# A nanobody against the putative regulatory protein ENV51_05230

Our target was the bacterial putative regulatory protein ENV51_05230, or possibly one domain of it.

Target sequence: MSSNNQLINVGFGNIVFASRIVAIAIPNSAPMKRFKEDARESGKLIDVTHGRRTRSIIITDSGHIILSAVQPETISQRIGLEASSL

Starting nanobody, numbered sequentially along the chain: QVQLVESGGGLVQPGGSLRLSCAASGFTFSSSMMSWVRQAPGEGFEWVSSISKDGVYIDGDSAKGRFTTSRDDAKNTLYLQMSNLQPEDTGVYYCATSDLVRGIPIIYSWGQGTQVTVSS

Structure prediction before any mutation:
Amino acid sequence: MSSNNQLINVGFGNIVFASRIVAIAIPNSAPMKRFKEDARESGKLIDVTHGRRTRSIIITDSGHIILSAVQPETISQRIGLEASSL
Amino acid sequence: QVQLVESGGGLVQPGGSLRLSCAASGFTFSSSMMSWVRQAPGEGFEWVSSISKDGVYIDGDSAKGRFTTSRDDAKNTLYLQMSNLQPEDTGVYYCATSDLVRGIPIIYSWGQGTQVTVSS
Repeated sequence: MSSNNQLINVGFGNIVFASRIVAIAIPNSAPMKRFKEDARESGKLIDVTHGRRTRSIIITDSGHIILSAVQPETISQRIGLEASSL
Repeated sequence: QVQLVESGGGLVQPGGSLRLSCAASGFTFSSSMMSWVRQAPGEGFEWVSSISKDGVYIDGDSAKGRFTTSRDDAKNTLYLQMSNLQPEDTGVYYCATSDLVRGIPIIYSWGQGTQVTVSS
């Protein structure tokens, strides 16, 4: 699993280290409501959709849940690219 | 309707073993990549493994050699054999349908999870 230390744009210039991403889920996956509620209650829900439709739910190794308007396939393709190459 | 139902979790002492099962329905299991993901209480998530439709698996945890992922396409069942369990293995284990892209699972459906507790 190479290049996991890259910075990844997850929408509107918001950046996450690829190495912190555990999985990228589609919004309608079962138990996502519970995962989002748990993250919200612990202060770990990060909404970077800027009001657009959520297309990805990014699951992290810190317990943060990131809501992004970028499609899951696009985020995965950005892994291995430098953040400046948006 | 895709359904994934995990079972086999429980309370076990350190050093013990468990075999988790995931019964799948509502899709063509034999054509799907499957993954295991876990979350410890109050902690982040961890990718455990993925297994291709052909039965080739990639272990994602740092304790490689303790867990074995397998599948039985005739029974539509995904398995996780865990051995030499330690307290840090405690958590809820989720079965998922996925793709694996550049080492990152893209998860399309999750099960509800099964609890594994490793405590003396």

All the structures and binding effects you will meet here were predicted by computer rather than measured at the bench.

## CDR3 along the target's strand

The first step combined two binder mutations, I58N and I106W. Ile58, in CDR2, had no lasting contact with the target, while Ile106, in CDR3, rested on target Pro72. With this pair, predicted binding came out weaker than for the starting design. Asn58 made no lasting contact either, but Trp106 spread across target Ile24, Pro72, Glu73 and Ser76. So a broader footprint did not guarantee a gain, though we could not tell which mutation was responsible.

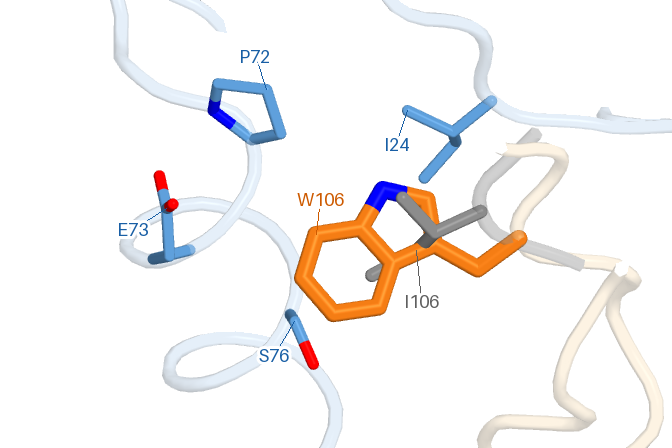
I106W beside target Ile24, Pro72, Glu73 and Ser76, with the old side chain in gray, the new one in orange and target residues in blue. These views use one predicted model apiece and draw its polar contacts as dashes; the description keeps to bonds found in a majority of the models.

Next came P105S. Binder Pro105 sat against Ala23, in a target strand, and shared a backbone hydrogen bond with target Ile24. After P105S, the binder showed a predicted loss in affinity relative to the start. Serine kept the hydrogen bond but gave up Ala23, and new contacts from Arg102 to target Gln77 and from Ile106 to target Glu73 did not compensate. The position probably needed nonpolar bulk.

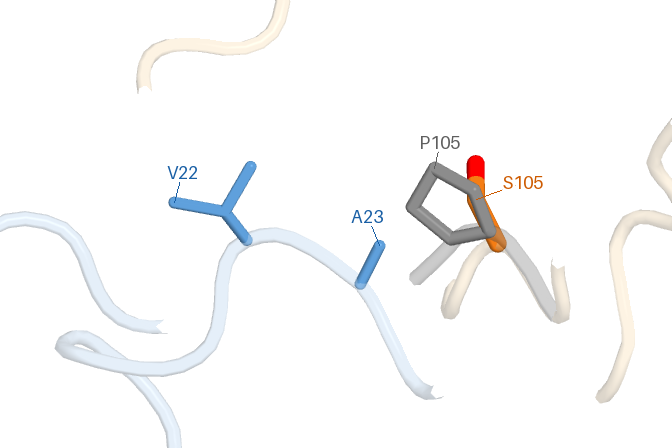
P105S beside target Val22 and Ala23.

The third step brought V101S, P105Y and Y108M, all in CDR3. Val101 lay against Ser76 in a target helix, Pro105 covered Ala23, and the backbone of Tyr108 hydrogen-bonded to Ser29 in a target loop. Compared with the start, this variant's modelled binding was judged far worse. It could not be placed reliably on the target, perhaps because several supports had been disturbed at once.

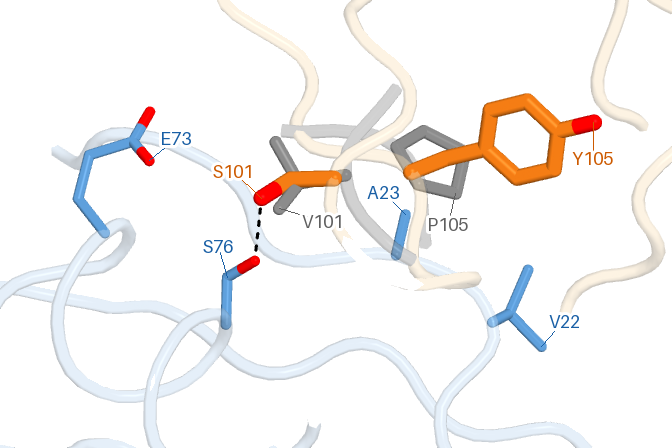
P105Y and V101S with target Val22, Ala23, Glu73 and Ser76.

Then P105A replaced that same proline over target Ala23. With alanine, computed binding came out weaker than for the start. The backbone now bonded to target Val22 as well as Ile24, yet the packing on Ala23 was gone. Alanine is nonpolar, so this suggested that serine's trouble had been at least partly its small size.

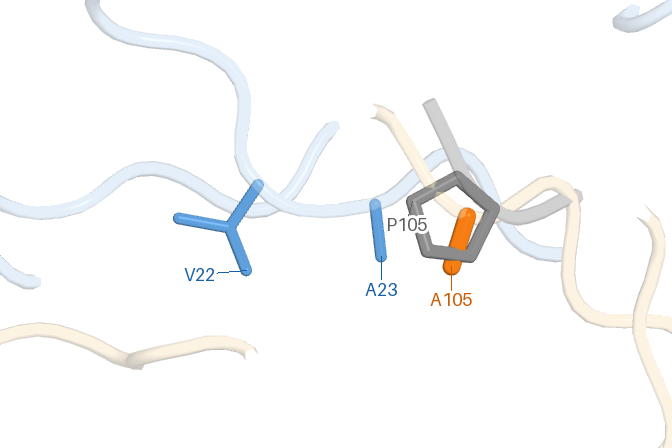
P105A beside target Val22 and Ala23.

## The target's helix and the flanks of CDR3

The fifth step made L100V, R102Q and Y108Q. Leu100 had no persistent partner, Arg102 leaned on Ile79 in the target helix, and Tyr108 bonded to target Ser29. After these mutations, the binder was expected to lose affinity relative to the start. Its position on the target was uncertain, so there were no dependable contacts to explain the loss.

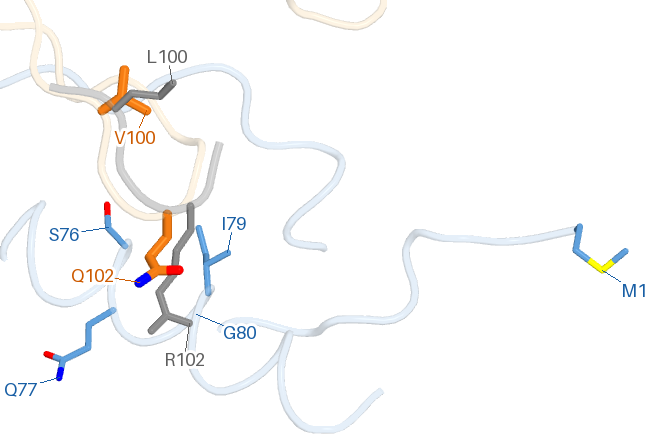
R102Q and L100V with target Met1, Ser76, Gln77, Ile79 and Gly80.

R102W and Y108D changed those same partners of target Ile79 and Ser29. Set against the start, the variant's predicted binding was judged worse. Again, no trustworthy arrangement emerged. A bulky ring by the helix or a negative charge by the loop might have been responsible.

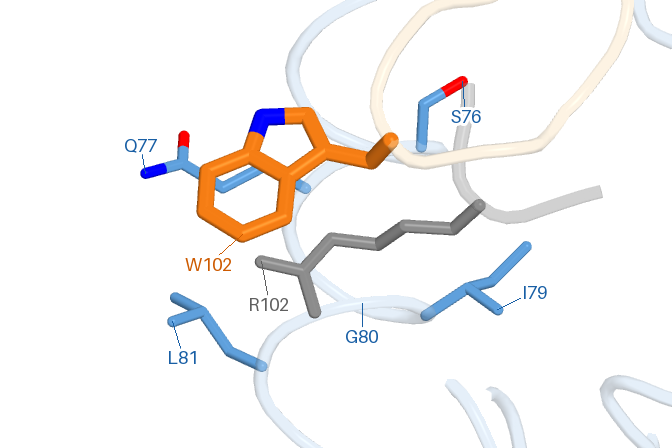
R102W with target Ser76, Gln77, Ile79, Gly80 and Leu81.

I58M tested the CDR2 isoleucine that stood clear of the target. With methionine, modelled binding came out about equal to the start. Met58 also found no regular partner, as we might expect of a position outside the interface.

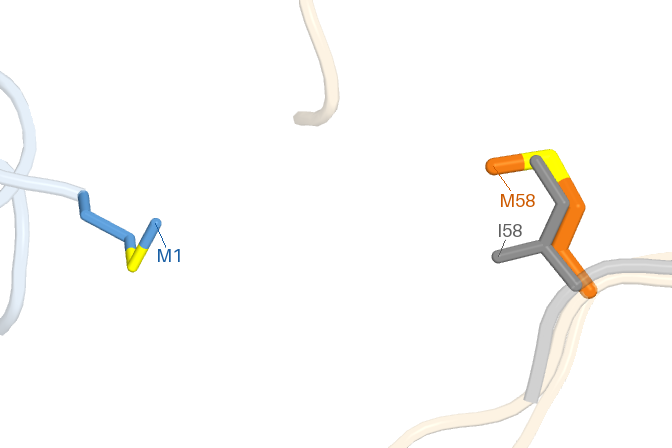
I58M with target Met1.

The eighth step joined I104W, I107W and Y108M. Ile104 nestled among target Ile21, Ala23, Ile24 and Ile79. Ile107 touched target Ala23 and paired its backbone with Ile24 and Ile26, next to the bond from Tyr108 to Ser29. After these mutations, the binder showed a large predicted loss in affinity relative to the start. No convincing complex formed. Two tryptophans may have been too bulky for a segment lying so close to the target.

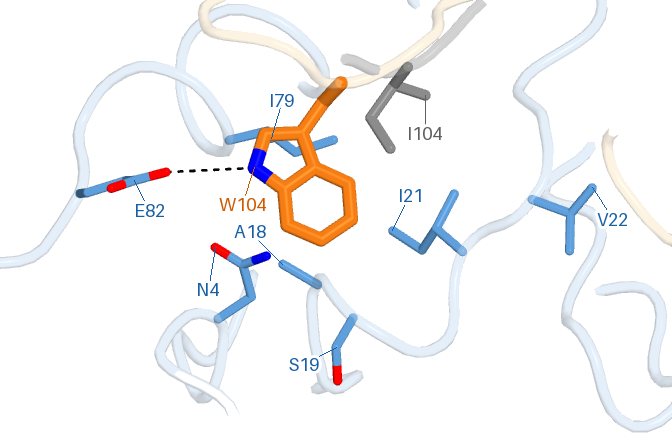
I104W with target Asn4, Ala18, Ser19, Ile21, Val22, Ile79 and Glu82.

Then came I58F, L100G and R102N. Of the old residues, only Arg102 had a steady contact, with target Ile79. Against the start, the variant's computed binding was judged about equivalent. Phe58 and Gly100 stayed out of contact, while Asn102 hydrogen-bonded to the backbone of target Ser76 and settled against Gly80. One way of holding the helix had apparently stood in for another. With no gain, we still kept the starting design.

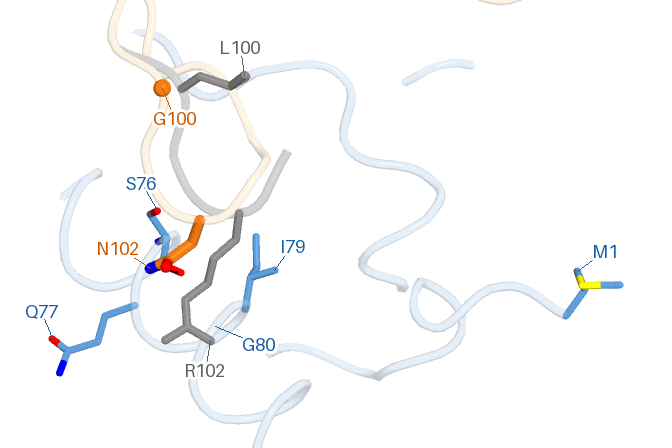
R102N and L100G with target Met1, Ser76, Gln77, Ile79 and Gly80.

## The end of CDR3 and the target's loop

Y108G removed the side chain of the tyrosine whose backbone bonded to target Ser29. With glycine, predicted binding came out weaker than for the start. Gly108 only grazed target Ile26 and Ser29. Why should a backbone bond depend on a side chain? Glycine is very flexible, and the tyrosine may have helped hold this stretch in place. Its replacement might also have contributed to the earlier losses involving position 108.

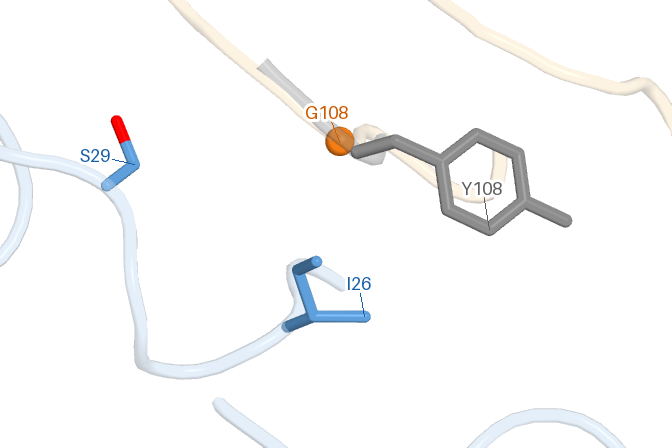
Y108G beside target Ile26 and Ser29.

The eleventh step made I104T, I107N and Y108R. The isoleucines covered the nonpolar patch around target Ala23, and the tyrosine adjoined target Ser29. After these mutations, the binder showed a steep fall in expected affinity relative to the start. It had no well-defined placement. Polar side chains probably suited that patch poorly, although their effect could not be separated from that of Y108R.

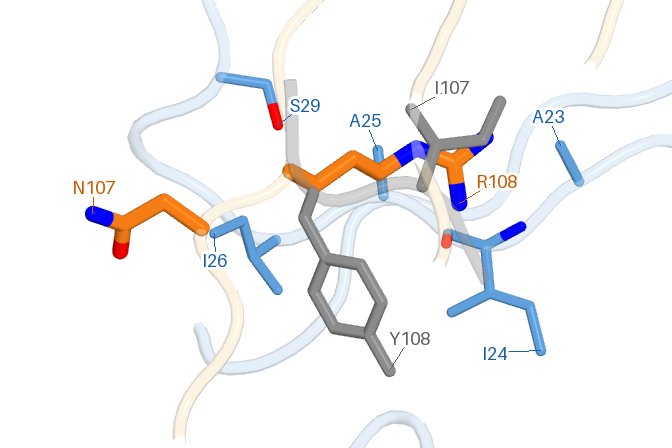
I107N and Y108R, laid onto the earlier design's pose, with target Ala23, Ile24, Ala25, Ile26 and Ser29.

## CDR1, CDR2 and the middle of CDR3

S52R changed a CDR2 serine with no lasting target contact. Compared with the start, this variant's predicted binding was judged better. Arg52 made no lasting contact either, so the contacts did not explain the gain. This became the best design so far, and we carried S52R forward.

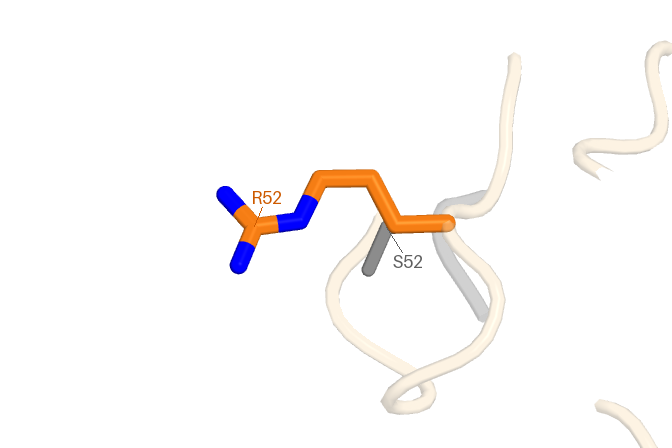
S52R, with no target residue close enough to be drawn.

On that background came R102T and I106L. Here Arg102 rested on target Gly80, and Ile106 on target Pro72 and Glu73. With this pair, modelled binding came out weaker than for the best design so far. Thr102 merely brushed target Ser76, Ile79 and Gly80, while Leu106 shifted onto target Ile24. A looser hold on the helix was a plausible cause, but either mutation could have mattered.

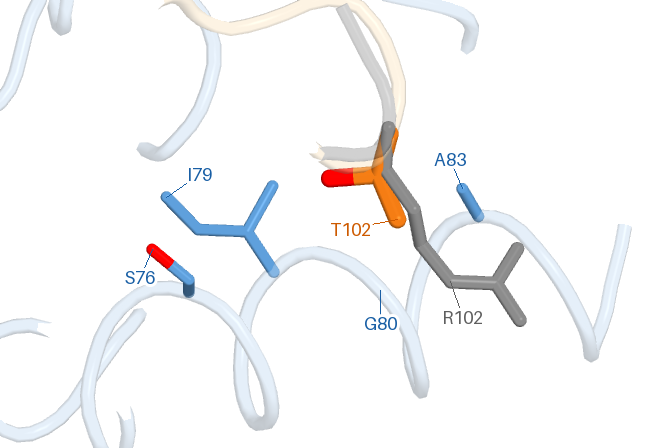
R102T with target Ser76, Ile79, Gly80 and Ala83.

The fourteenth step combined S31D in CDR1, I58S in CDR2 and P105L. Ser31 and Ile58 had no steady partners, and Pro105 still touched target Ala23 and bonded to Ile24. After these mutations, the binder showed a predicted gain in affinity over the best design so far, and all three were kept.

Asp31 and Ser58 remained out of contact. Leu105 preserved the proline's interactions, while Ile104 let go of target Ala23 and Tyr108 of target Ile26. Leucine offers nonpolar bulk and, unlike proline, a backbone NH for strand pairing. That may have helped, but the gain belonged to the three mutations together.

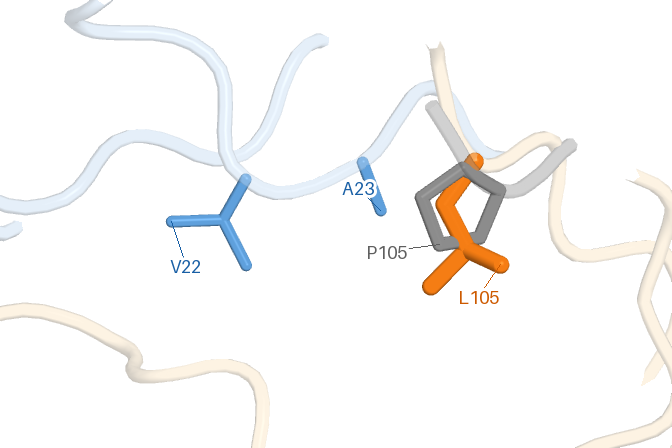
P105L beside target Val22 and Ala23.

Next were R52K, D54T and L105P. Arg52 and Asp54, in CDR2, lay away from the target, while Leu105 covered target Ala23 and bonded to Ile24. Against the best design so far, the variant's computed binding was judged worse. Lys52 and Thr54 found no partners, Pro105 made the same contacts as leucine, and Arg102 lost touch with target Gln77. This fitted a preference for leucine at 105, though the CDR2 mutations could also have caused the loss.

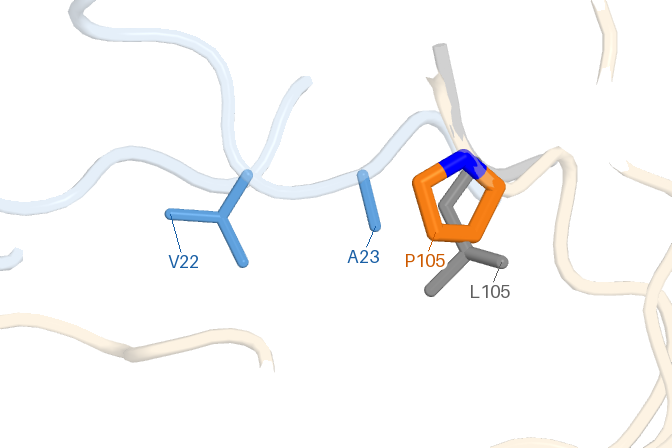
L105P beside target Val22 and Ala23.

G55R and G103R replaced two glycines. Gly55, in CDR2, had no regular partner, and Gly103, in CDR3, only skimmed target Met1. With both arginines, predicted binding came out stronger than for the best design so far, and both were carried forward.

Neither arginine held a steady contact, but CDR3 rearranged. Val101 moved from target Ser76 to Ile79, Arg102 traded target Gln77 for Ala83, and Ile104 left target Ile24 and reached Ala18. Replacing a flexible glycine may have settled the loop against these nonpolar residues, though neither mutation was tested alone.

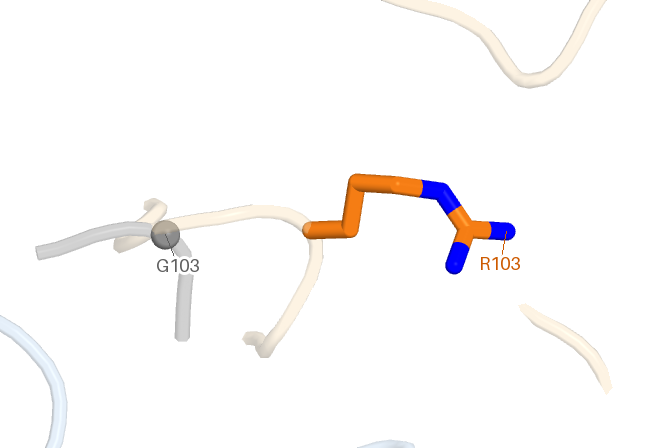
G103R, with the old binder laid onto the new pose and no target residue close enough to be drawn.

I104L changed the isoleucine now lodged among target Ala18, Ile21 and Ile79. After I104L, the binder showed a large predicted loss in affinity relative to the best design so far. Leu104 lay instead against target Ile24, Ile75, Ser76 and Ile79. Val101 gained a backbone hydrogen bond to target Ser76 but left Ile79, Arg102 left target Ala83, and Leu105 lost a backbone bond to target Val22.

Leucine has the same atoms as isoleucine but branches farther from the backbone. That difference in shape seemed enough to unseat the neighboring residues too.

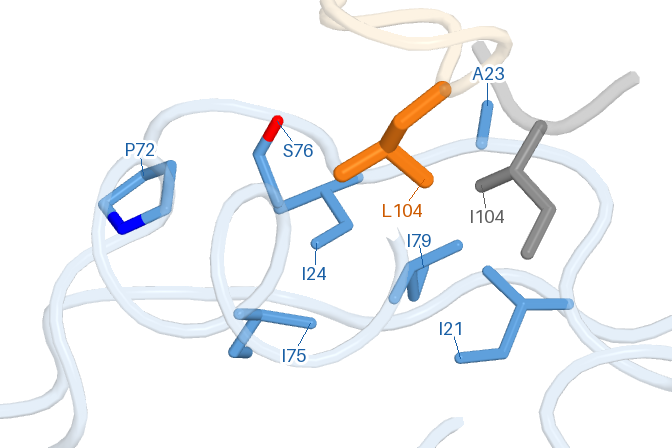
I104L with target Ile21, Ala23, Ile24, Pro72, Ile75, Ser76 and Ile79.

## The whole interface

The best design overall came from the sixteenth step and carried S31D, S52R, G55R, I58S, G103R and P105L. It was predicted to bind far better than the start, with a confidently modelled interface.

Final sequence: QVQLVESGGGLVQPGGSLRLSCAASGFTFSDSMMSWVRQAPGEGFEWVSSIRKDRVYSDGDSAKGRFTTSRDDAKNTLYLQMSNLQPEDTGVYYCATSDLVRRILIIYSWGQGTQVTVSS

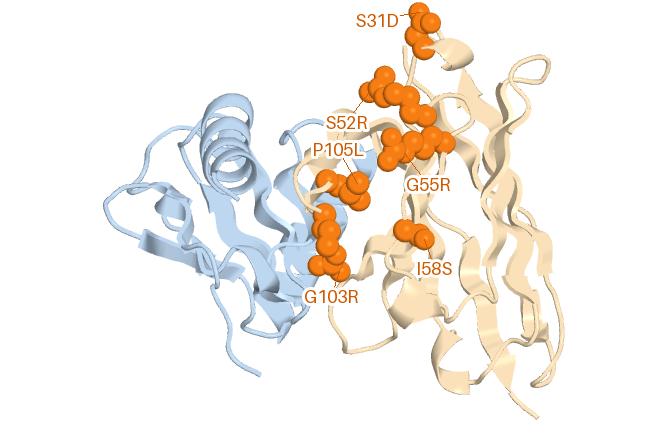
The final complex, with the target in pale blue, the binder in pale orange and the side chains that differ from the start as orange spheres.

So what did this target want? The predictions favored a CDR3 running alongside its strand, with the backbones of Leu105 and Ile107 bonded to target Val22, Ile24 and Ile26, and their nonpolar side chains over Ala23 and Ala25. They favored isoleucine at 104, among target Ala18, Ile21 and Ile79. Val101 and Ile106 added nonpolar packing on target Ile79, Ser76 and Ile24. Position 102 seemed to need a side chain that engaged the helix, as arginine and asparagine both did.

The framework supplied the rest, though it was never varied. Aromatic Phe45, Tyr94 and Trp110 clustered on target Phe35, with Phe45 also covering target Val22 and Ile59 and pairing with Thr60, and Trp110 covering target Pro31 and Met32. Tyr94 and the backbone of Gln112 hydrogen-bonded to target Arg34.

The predictions disfavored small residues at 105, leucine at 104 and glycine at 108, where tyrosine seemed worth keeping even without a steady contact in the final model. Bulky or polar replacements at 104 and 107 also fared badly, though only combinations were tried. And they favored a look beyond the contact surface, since five of the six retained mutations made no steady contact with the target.